Side-chain replacements in a minibinder against malonate decarboxylase holo-ACP synthase

The starting design was a 65-residue minibinder that laid two helices and a C-terminal loop against malonate decarboxylase holo-[acyl-carrier-protein] synthase from Alphaproteobacteria. All structures and binding effects described here were computed, not measured at the bench.

Target sequence: MADAFRRHDLLDVEPGAWEAALASRTDLDGAPQVADWVRRGFPVIVRRRHPGEAAGPVPVGLPLPPADGKRRIGLALPPGSVQARAPVAAARAVAAAPEAWRPVLEDLDGLGRRHGVVPHLFGGLLWQHLTGLAYLSATSDLDLLWPVSGAVPPGLLDGIAAIEAGAPMRLDGEILLPDGSGVNWRELRAAEPGASVLVKGIDRAALRPADAVLAGGAV

Starting binder: KIDFAQFSREYLRKIIKIAIKLEDGEEAEGVEEYGLEGYTVEELDEIIFEALRYYDNPDYIPWEV

The predicted pose of the binder on its target:
């Protein structure tokens, strides 16, 4: 049963388990902000499991902001030590976004309402919203997850592209499939008839026919 | 072993597609051309993992594990 945790999940961590996981990480002794992360109420994110990592622990990470060297700290935590937190809808982060991004966030919210697919954040704006620390730069993408319940709604991908055409930043992101795997929205939109697309899960990548992904078909 | 940072996005996509087919036990075109002969399933998984990191983000910053 692979129903515990999925790539991009936000997790709260038991403080004792956090301390225990850091105990062997002497490479982090110079980064007290990592030790304080959980105490400050910040979540971690589920990342792809590296080849050779044990299958039982949950692969997680936290990205440090540019002021702290843009380090991406990876850990593996006992499943009993973590609890899922609700994803952050893009509309909830307007106050954390650059002013120039706000019309784009409104348009994305409208697109999501039209298609019944609420876009969620990952990447820099997510972490800026969660922590109040400066993650975004002048060249940052807006990183979005589009969780679909089956088929990709007709017009969703074209709608994302239309919003990007007038936006001050690149829209990056994934369509999240019901099994918890993701596919890049631009790759899926650009796929020719009969082409395959890369689908990424917590443990592996696979090629799936683009038409099957769009239709909500099984693997 | 393989320096993925040197490759274009198009070249990386070909490596990834061939490696996935090989990992799945399927015939693939270009195995020798792209230097993918003779790898184990575990090595192919590592190749796919690393190539995808650069394919998704050419300025990739790895997780420190």
């Amino acid at each position: 049963m692979a129903d515990a945790f999925r790539r991009h999940d936000l997790l709260d961590v038991e403080p004792g388990a956090w301390e225990a996981a850091l105990a062997s990480r002497t490479d982090l002794d110079g980064a007290p902000q990592v030790a304080d992360w959980v105490r400050r109420g910040f979540p971690v994110i589920v990342r792809r499991r590296h080849p050779g990592e044990a299958a039982g622990p949950v692969p997680v990470g936290l990205p440090l902001p540019p002021a702290d060297g843009k380090r991406r700290i990876g850990l593996a935590l006992p499943p009993g030590s973590v609890q899922a937190r609700a994803p952050v809808a893009a509309a909830r982060a307007v106050a954390a976004a650059p002013e120039a991004w706000r019309p784009v966030l409104e348009d994305l919210d409208g697109l999501g309402r039209r298609h019944g697919v609420v876009p969620h954040l990952f990447g820099g704006l997510l972490w800026q919203h969660l922590t109040g620390l400066a993650y975004l730069s002048a060249t940052s993408d807006l990183d979005l997850l589009w969780p679909v319940s089956g088929a990709v709604p007709p017009g969703l991908l074209d709608g994302i592209a239309a919003i990007e055409a007038g936006a001050p930043m690149r829209l990056d992101g994934e369509i999240l499939l019901p099994d918890g795997s993701g596919v890049n929205w631009r790759e899926l939109r650009a796929a020719e008839p009969g082409a395959s697309v890369l689908v990424k899960g917590i443990d592996r990548a696979a090629l799936r026919p683009a038409d099957a992904v769009l239709a909500g078909g099984a693997v | 072993k393989i320096d993925f940072a040197q490759f274009s996005r198009e070249y990386l996509r070909k490596i990834i597609k061939i490696a996935i087919k090989l990992e799945d036990g399927e015939e693939a075109e270009g195995v020798e051309e792209y230097g993918l002969e003779g790898y184990t399933v575990e090595e192919l998984d590592e190749i796919i993992f690393e190539a995808l990191r650069y394919y998704d983000n050419p300025d990739y910053i790895p997780w420190e594990v």

Helix 1 lay on the target's strands around Leu198 and Leu207, helix 2 met its Arg48 to Pro51 loop, and the tail ran along its Lys70 to Gly74 stretch. Each mutant was made from, and compared with, the best binder so far, called the reference.

The first mutant changed arginine 13 to leucine in helix 1. The arginine had formed a salt bridge with target Glu187 and a hydrogen bond to the Ser196 backbone. The model reported improved binding. Leu13 rested against target Glu187 and Leu198, suggesting that nonpolar contact was worth more here than the polar links. Although binder Asp45 lost its salt bridge to target Arg48, this became the reference.

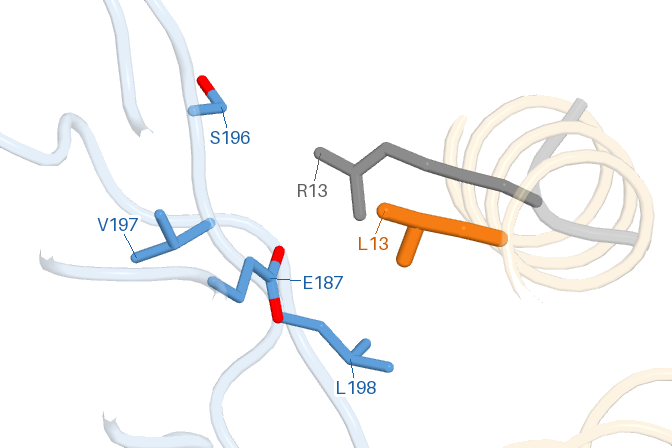
Arginine 13 (gray) to leucine (orange), with target Glu187, Ser196 and Leu198 (blue). Only one of the repeated predictions is pictured each time, with dashes for its possible hydrogen bonds; the discussion ignores those that don't recur across predictions.

Isoleucine 20 to valine was paired with isoleucine 48 to tryptophan. Ile20 had covered target Ala205, Ala206 and Leu207, while Ile48 in helix 2 only grazed Ala205. Predicted affinity turned out lower. Trp48 reached target Arg204 and Ala205, but Val20 kept only Leu207, and binder Tyr55 lost its contacts. Either replacement could have been responsible.

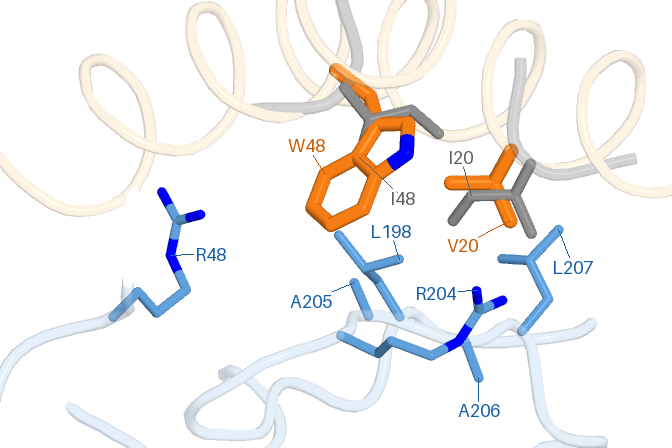
Isoleucine 20 to valine and isoleucine 48 to tryptophan, with target Arg204 through Leu207.

Isoleucine 20 to tyrosine was tried alone, at the same patch from target Ala205 to Leu207. Binding dropped sharply, according to the model. No reliable bound arrangement emerged; the ring was probably too bulky for a site so near the target's backbone.

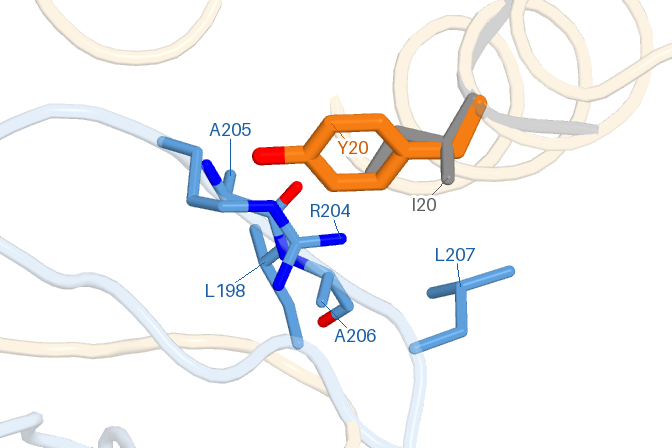
Isoleucine 20 to tyrosine, overlaid on the reference pose, with target Ala205, Ala206 and Leu207.

Tyrosine 55 to aspartate replaced a helix 2 residue that lay on target Leu198 and hydrogen-bonded to Glu187. The complex was predicted to form far less readily. The binder could not be placed with confidence, plausibly because the ring was gone and a negative charge now faced the target's glutamate.

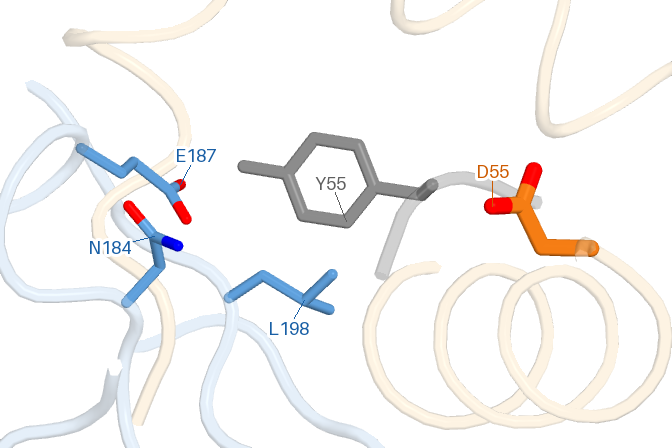
Tyrosine 55 to aspartate, overlaid on the reference pose, with target Asn184, Glu187 and Leu198.

Alanine 5 to asparagine altered a loop position with no lasting target contact. The model showed essentially unaltered binding. The asparagine found no steady partner either, which probably explained the result, and the reference stood.

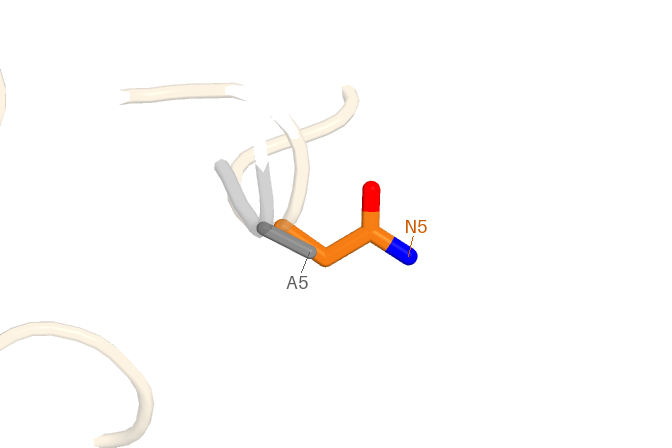
Alanine 5 to asparagine, with no target residue near enough to show.

Proline 62 to glutamine changed a tail residue that brushed target Arg72. Computed affinity came out about the same. Gln62 only skimmed target His50 and Arg72, apparently too peripheral to matter. Binder Val65 gained contact with target His50 while binder Tyr55 lost its contacts, and the replacement was not kept.

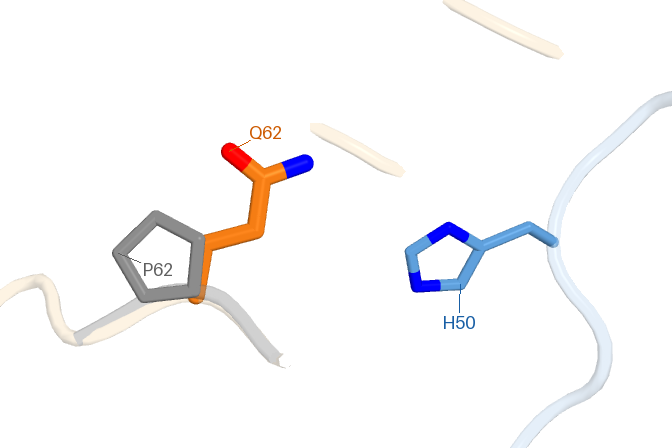
Proline 62 to glutamine, with target His50.

Next came glutamate 64 to aspartate. Glu64 had formed a salt bridge with target Arg71 and backbone hydrogen bonds with Arg25, Arg72 and Gly74. Modelled binding held steady. Asp64 preserved these links, trading its packing against target Arg71 for a salt bridge to Arg25, so either acid seemed to serve. The reference kept glutamate.

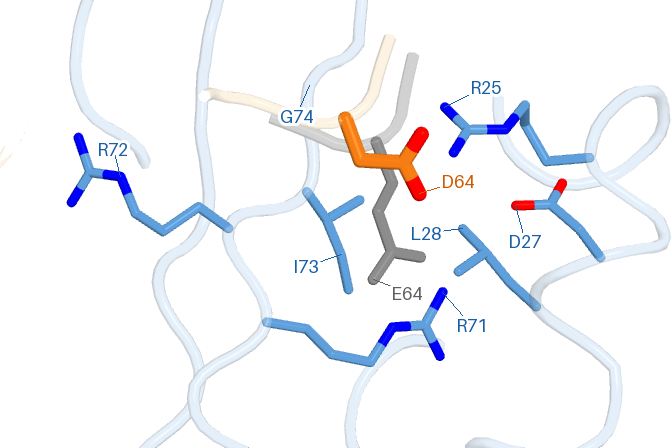
Glutamate 64 to aspartate, with target Arg25, Arg71, Arg72 and Gly74.

Aspartate 56 to proline was combined with isoleucine 61 to methionine. Asp56 had paired with target Lys200, close to Glu174, and Ile61 had leaned on target Lys70 and Arg72. By prediction, the complex would form much less readily. There was no dependable pose. Proline would remove the salt bridge and could distort helix 2, but its effect was not separated from the methionine's.

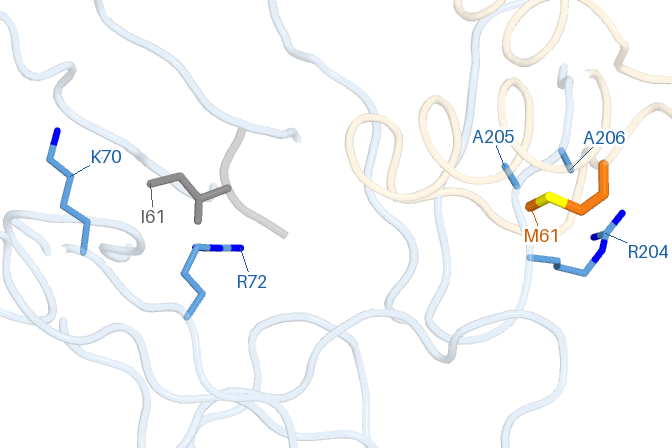
Isoleucine 61 to methionine, overlaid on the reference pose, with target Lys70 and Arg72.

Isoleucine 16 to lysine changed a helix 1 residue that sat on target Leu198. The model indicated severely impaired binding. It settled on no trustworthy placement, likely because burying a charge against leucine is costly.

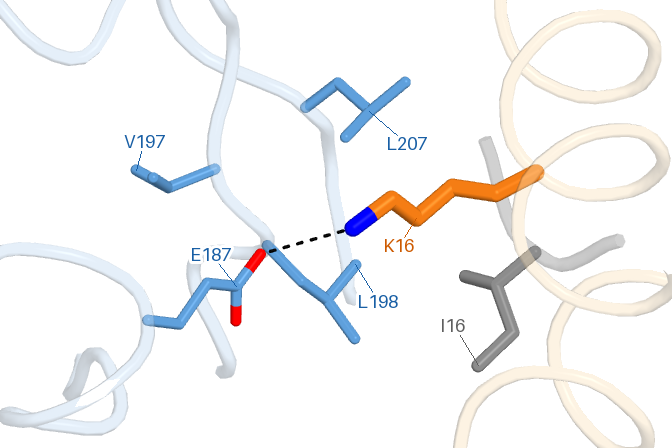
Isoleucine 16 to lysine, with target Glu187, Leu198 and Leu207.

Isoleucine 20 to serine came with valine 65 to leucine. Ile20 had spanned target Ala205 to Leu207, and the terminal valine had lightly touched target Arg25, Arg47, Glu53 and Gly74. Predicted affinity was lower. Leu65 settled against target His50 and Gly74, but Ser20 reached only Leu207, and binder Tyr55 lost its contacts. Thinner coverage at position 20 was a plausible cause, though not an isolated one.

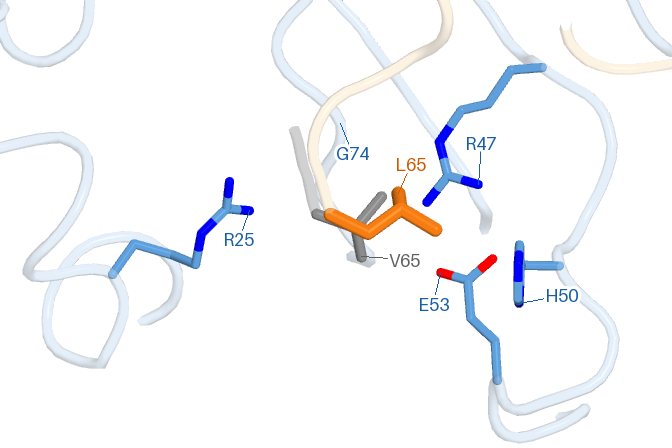
Valine 65 to leucine, with target Arg25, His50 and Gly74.

Glutamate 23 to arginine reversed the charge of a helix 1 residue with no steady partner on the target. Binding rose in the model. Arg23 lay along target Arg204 and hydrogen-bonded to the Ala205 backbone, which apparently outweighed the repulsion between arginines. Binder Glu46 gained a hydrogen bond to target His50, while binder Tyr55 lost its bond to target Glu187. This became the reference.

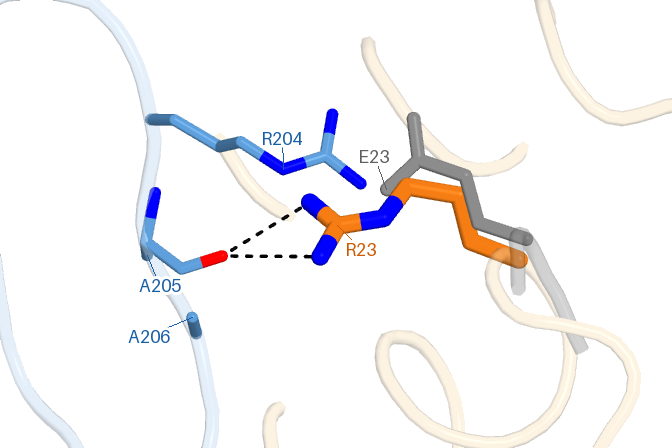
Glutamate 23 to arginine, with target Arg204, Ala205 and Ala206.

Leucine 52 to phenylalanine accompanied glutamate 64 to lysine. Leu52 had touched target Arg48 and Lys200, and Glu64 had paired with target Arg71. The complex was expected to form less readily. Phe52 added contact with target Leu198 and Ala205, but Lys64 lost the salt bridge and the backbone bonds to target Arg72 and Gly74. A positive charge among arginines may have displaced the tail, although the phenylalanine could also have contributed.

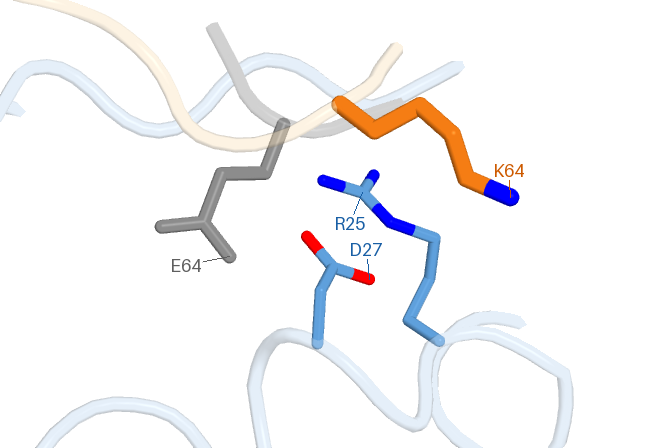
Glutamate 64 to lysine, with the reference overlaid on the mutant's pose, beside target Arg25 and Asp27.

Isoleucine 61 to glutamate replaced the tail residue resting on target Lys70 and Arg72. The model returned improved binding. Glu61 made only glancing contact with them, while binder Tyr60 came to lie on target Arg72. The contacts did not clearly explain the gain, though an acid may have suited these basic surroundings. The replacement was carried forward.

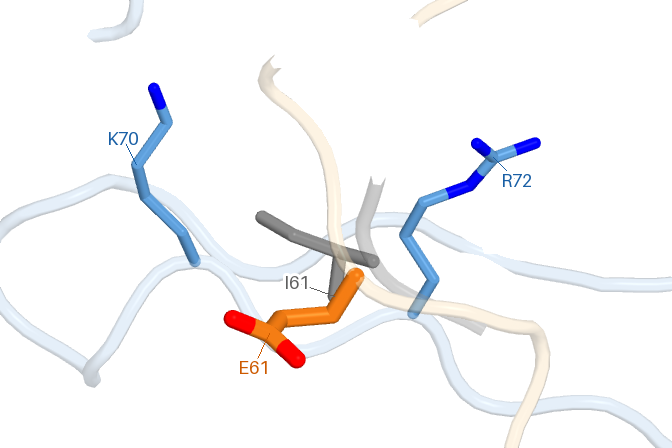
Isoleucine 61 to glutamate, with target Lys70 and Arg72.

Phenylalanine 49 to tyrosine added a hydroxyl to a helix 2 ring lying on target Arg48, His50 and Pro51. Computed affinity turned out about unchanged. Tyr49 covered target Arg49, His50 and Pro51, suggesting that either ring did the same job. Phenylalanine stayed.

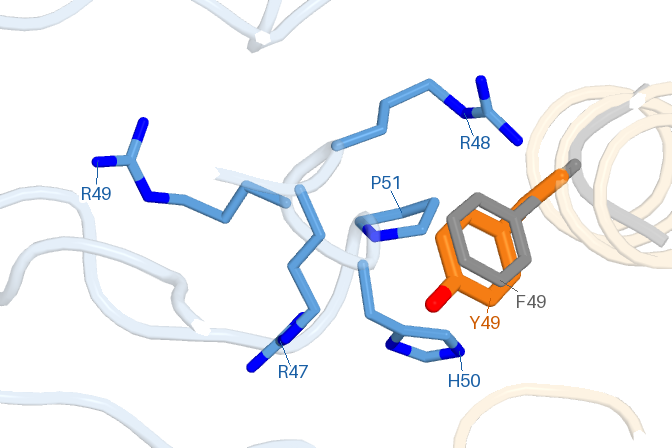
Phenylalanine 49 to tyrosine, with target Arg47 through Pro51.

Arginine 9 to phenylalanine was tried with aspartate 45 to tyrosine. Arg9 in helix 1 had paired with target Asp172 near the like-charged Arg170, and Asp45 in helix 2 had touched target Pro51. Modelled binding rose. Phe9 met target Asn184 and Tyr45 lay on target Pro51, while binder Tyr55 gained contact with target Asn184 and regained its bond to Glu187. Relief of repulsion or aromatic packing may have helped, but neither replacement was tested alone. Both entered the reference.

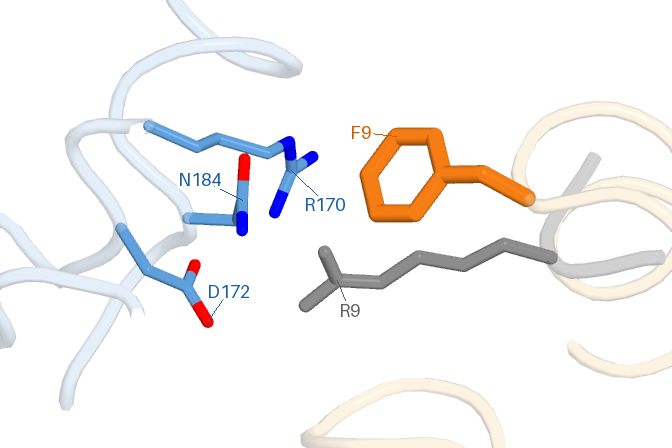
Arginine 9 to phenylalanine, with target Arg170, Asp172 and Asn184.

Tyrosine 55 to asparagine was combined with glutamate 64 to aspartate. Tyr55 had engaged target Asn184, Glu187 and Leu198, and Glu64 still paired with target Arg71. The complex was predicted to form far less readily. Asn55 scarcely reached target Leu198, whereas Asp64 kept the salt bridge. Since the aspartate alone had been neutral in an earlier reference, losing the tyrosine was the likely cause.

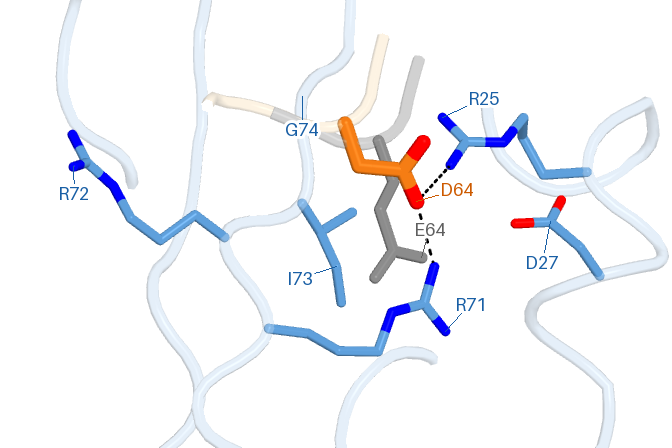
Glutamate 64 to aspartate, with target Arg71, Arg72 and Gly74.

The best design overall carried Phe9, Leu13, Arg23, Tyr45 and Glu61. It was predicted to bind far better than the start, with a confidently modelled interface.

Final binder: KIDFAQFSFEYLLKIIKIAIKLRDGEEAEGVEEYGLEGYTVEELYEIIFEALRYYDNPDYEPWEV

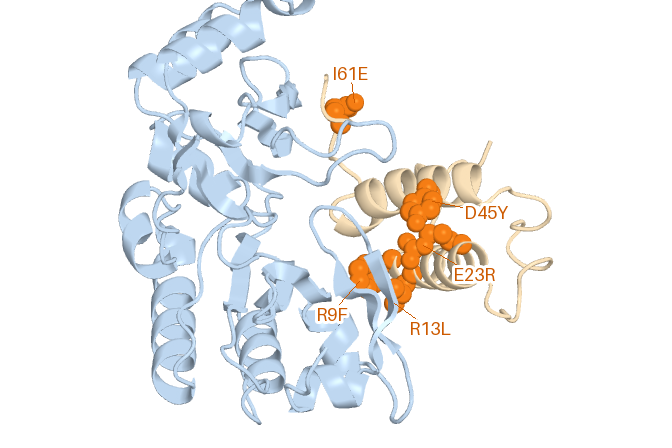
The final complex, with the target pale blue, the binder pale orange and side chains that differ from the start as orange spheres.

On helix 1, the predictions favored aliphatic side chains at binder positions 13, 16 and 20 over target Leu198 and Ala205 to Leu207, with arginine at 23 reaching the target's backbone. On helix 2 they favored tyrosine at 55 and accepted phenylalanine or tyrosine at 49, and aromatic rings at 9 and 45 were favored as a pair. In the tail they favored acids at 61 and 64 beside the target's Lys70 to Arg72. Binder Trp63 made broad contact with the target's strands but was never varied.

The predictions argued against lysine at binder position 16, tyrosine at 20 and small polar residues at 55. Less certainly, because these came only in double mutants, they also disfavored smaller residues at 20, proline at 56 and a positive charge at 64.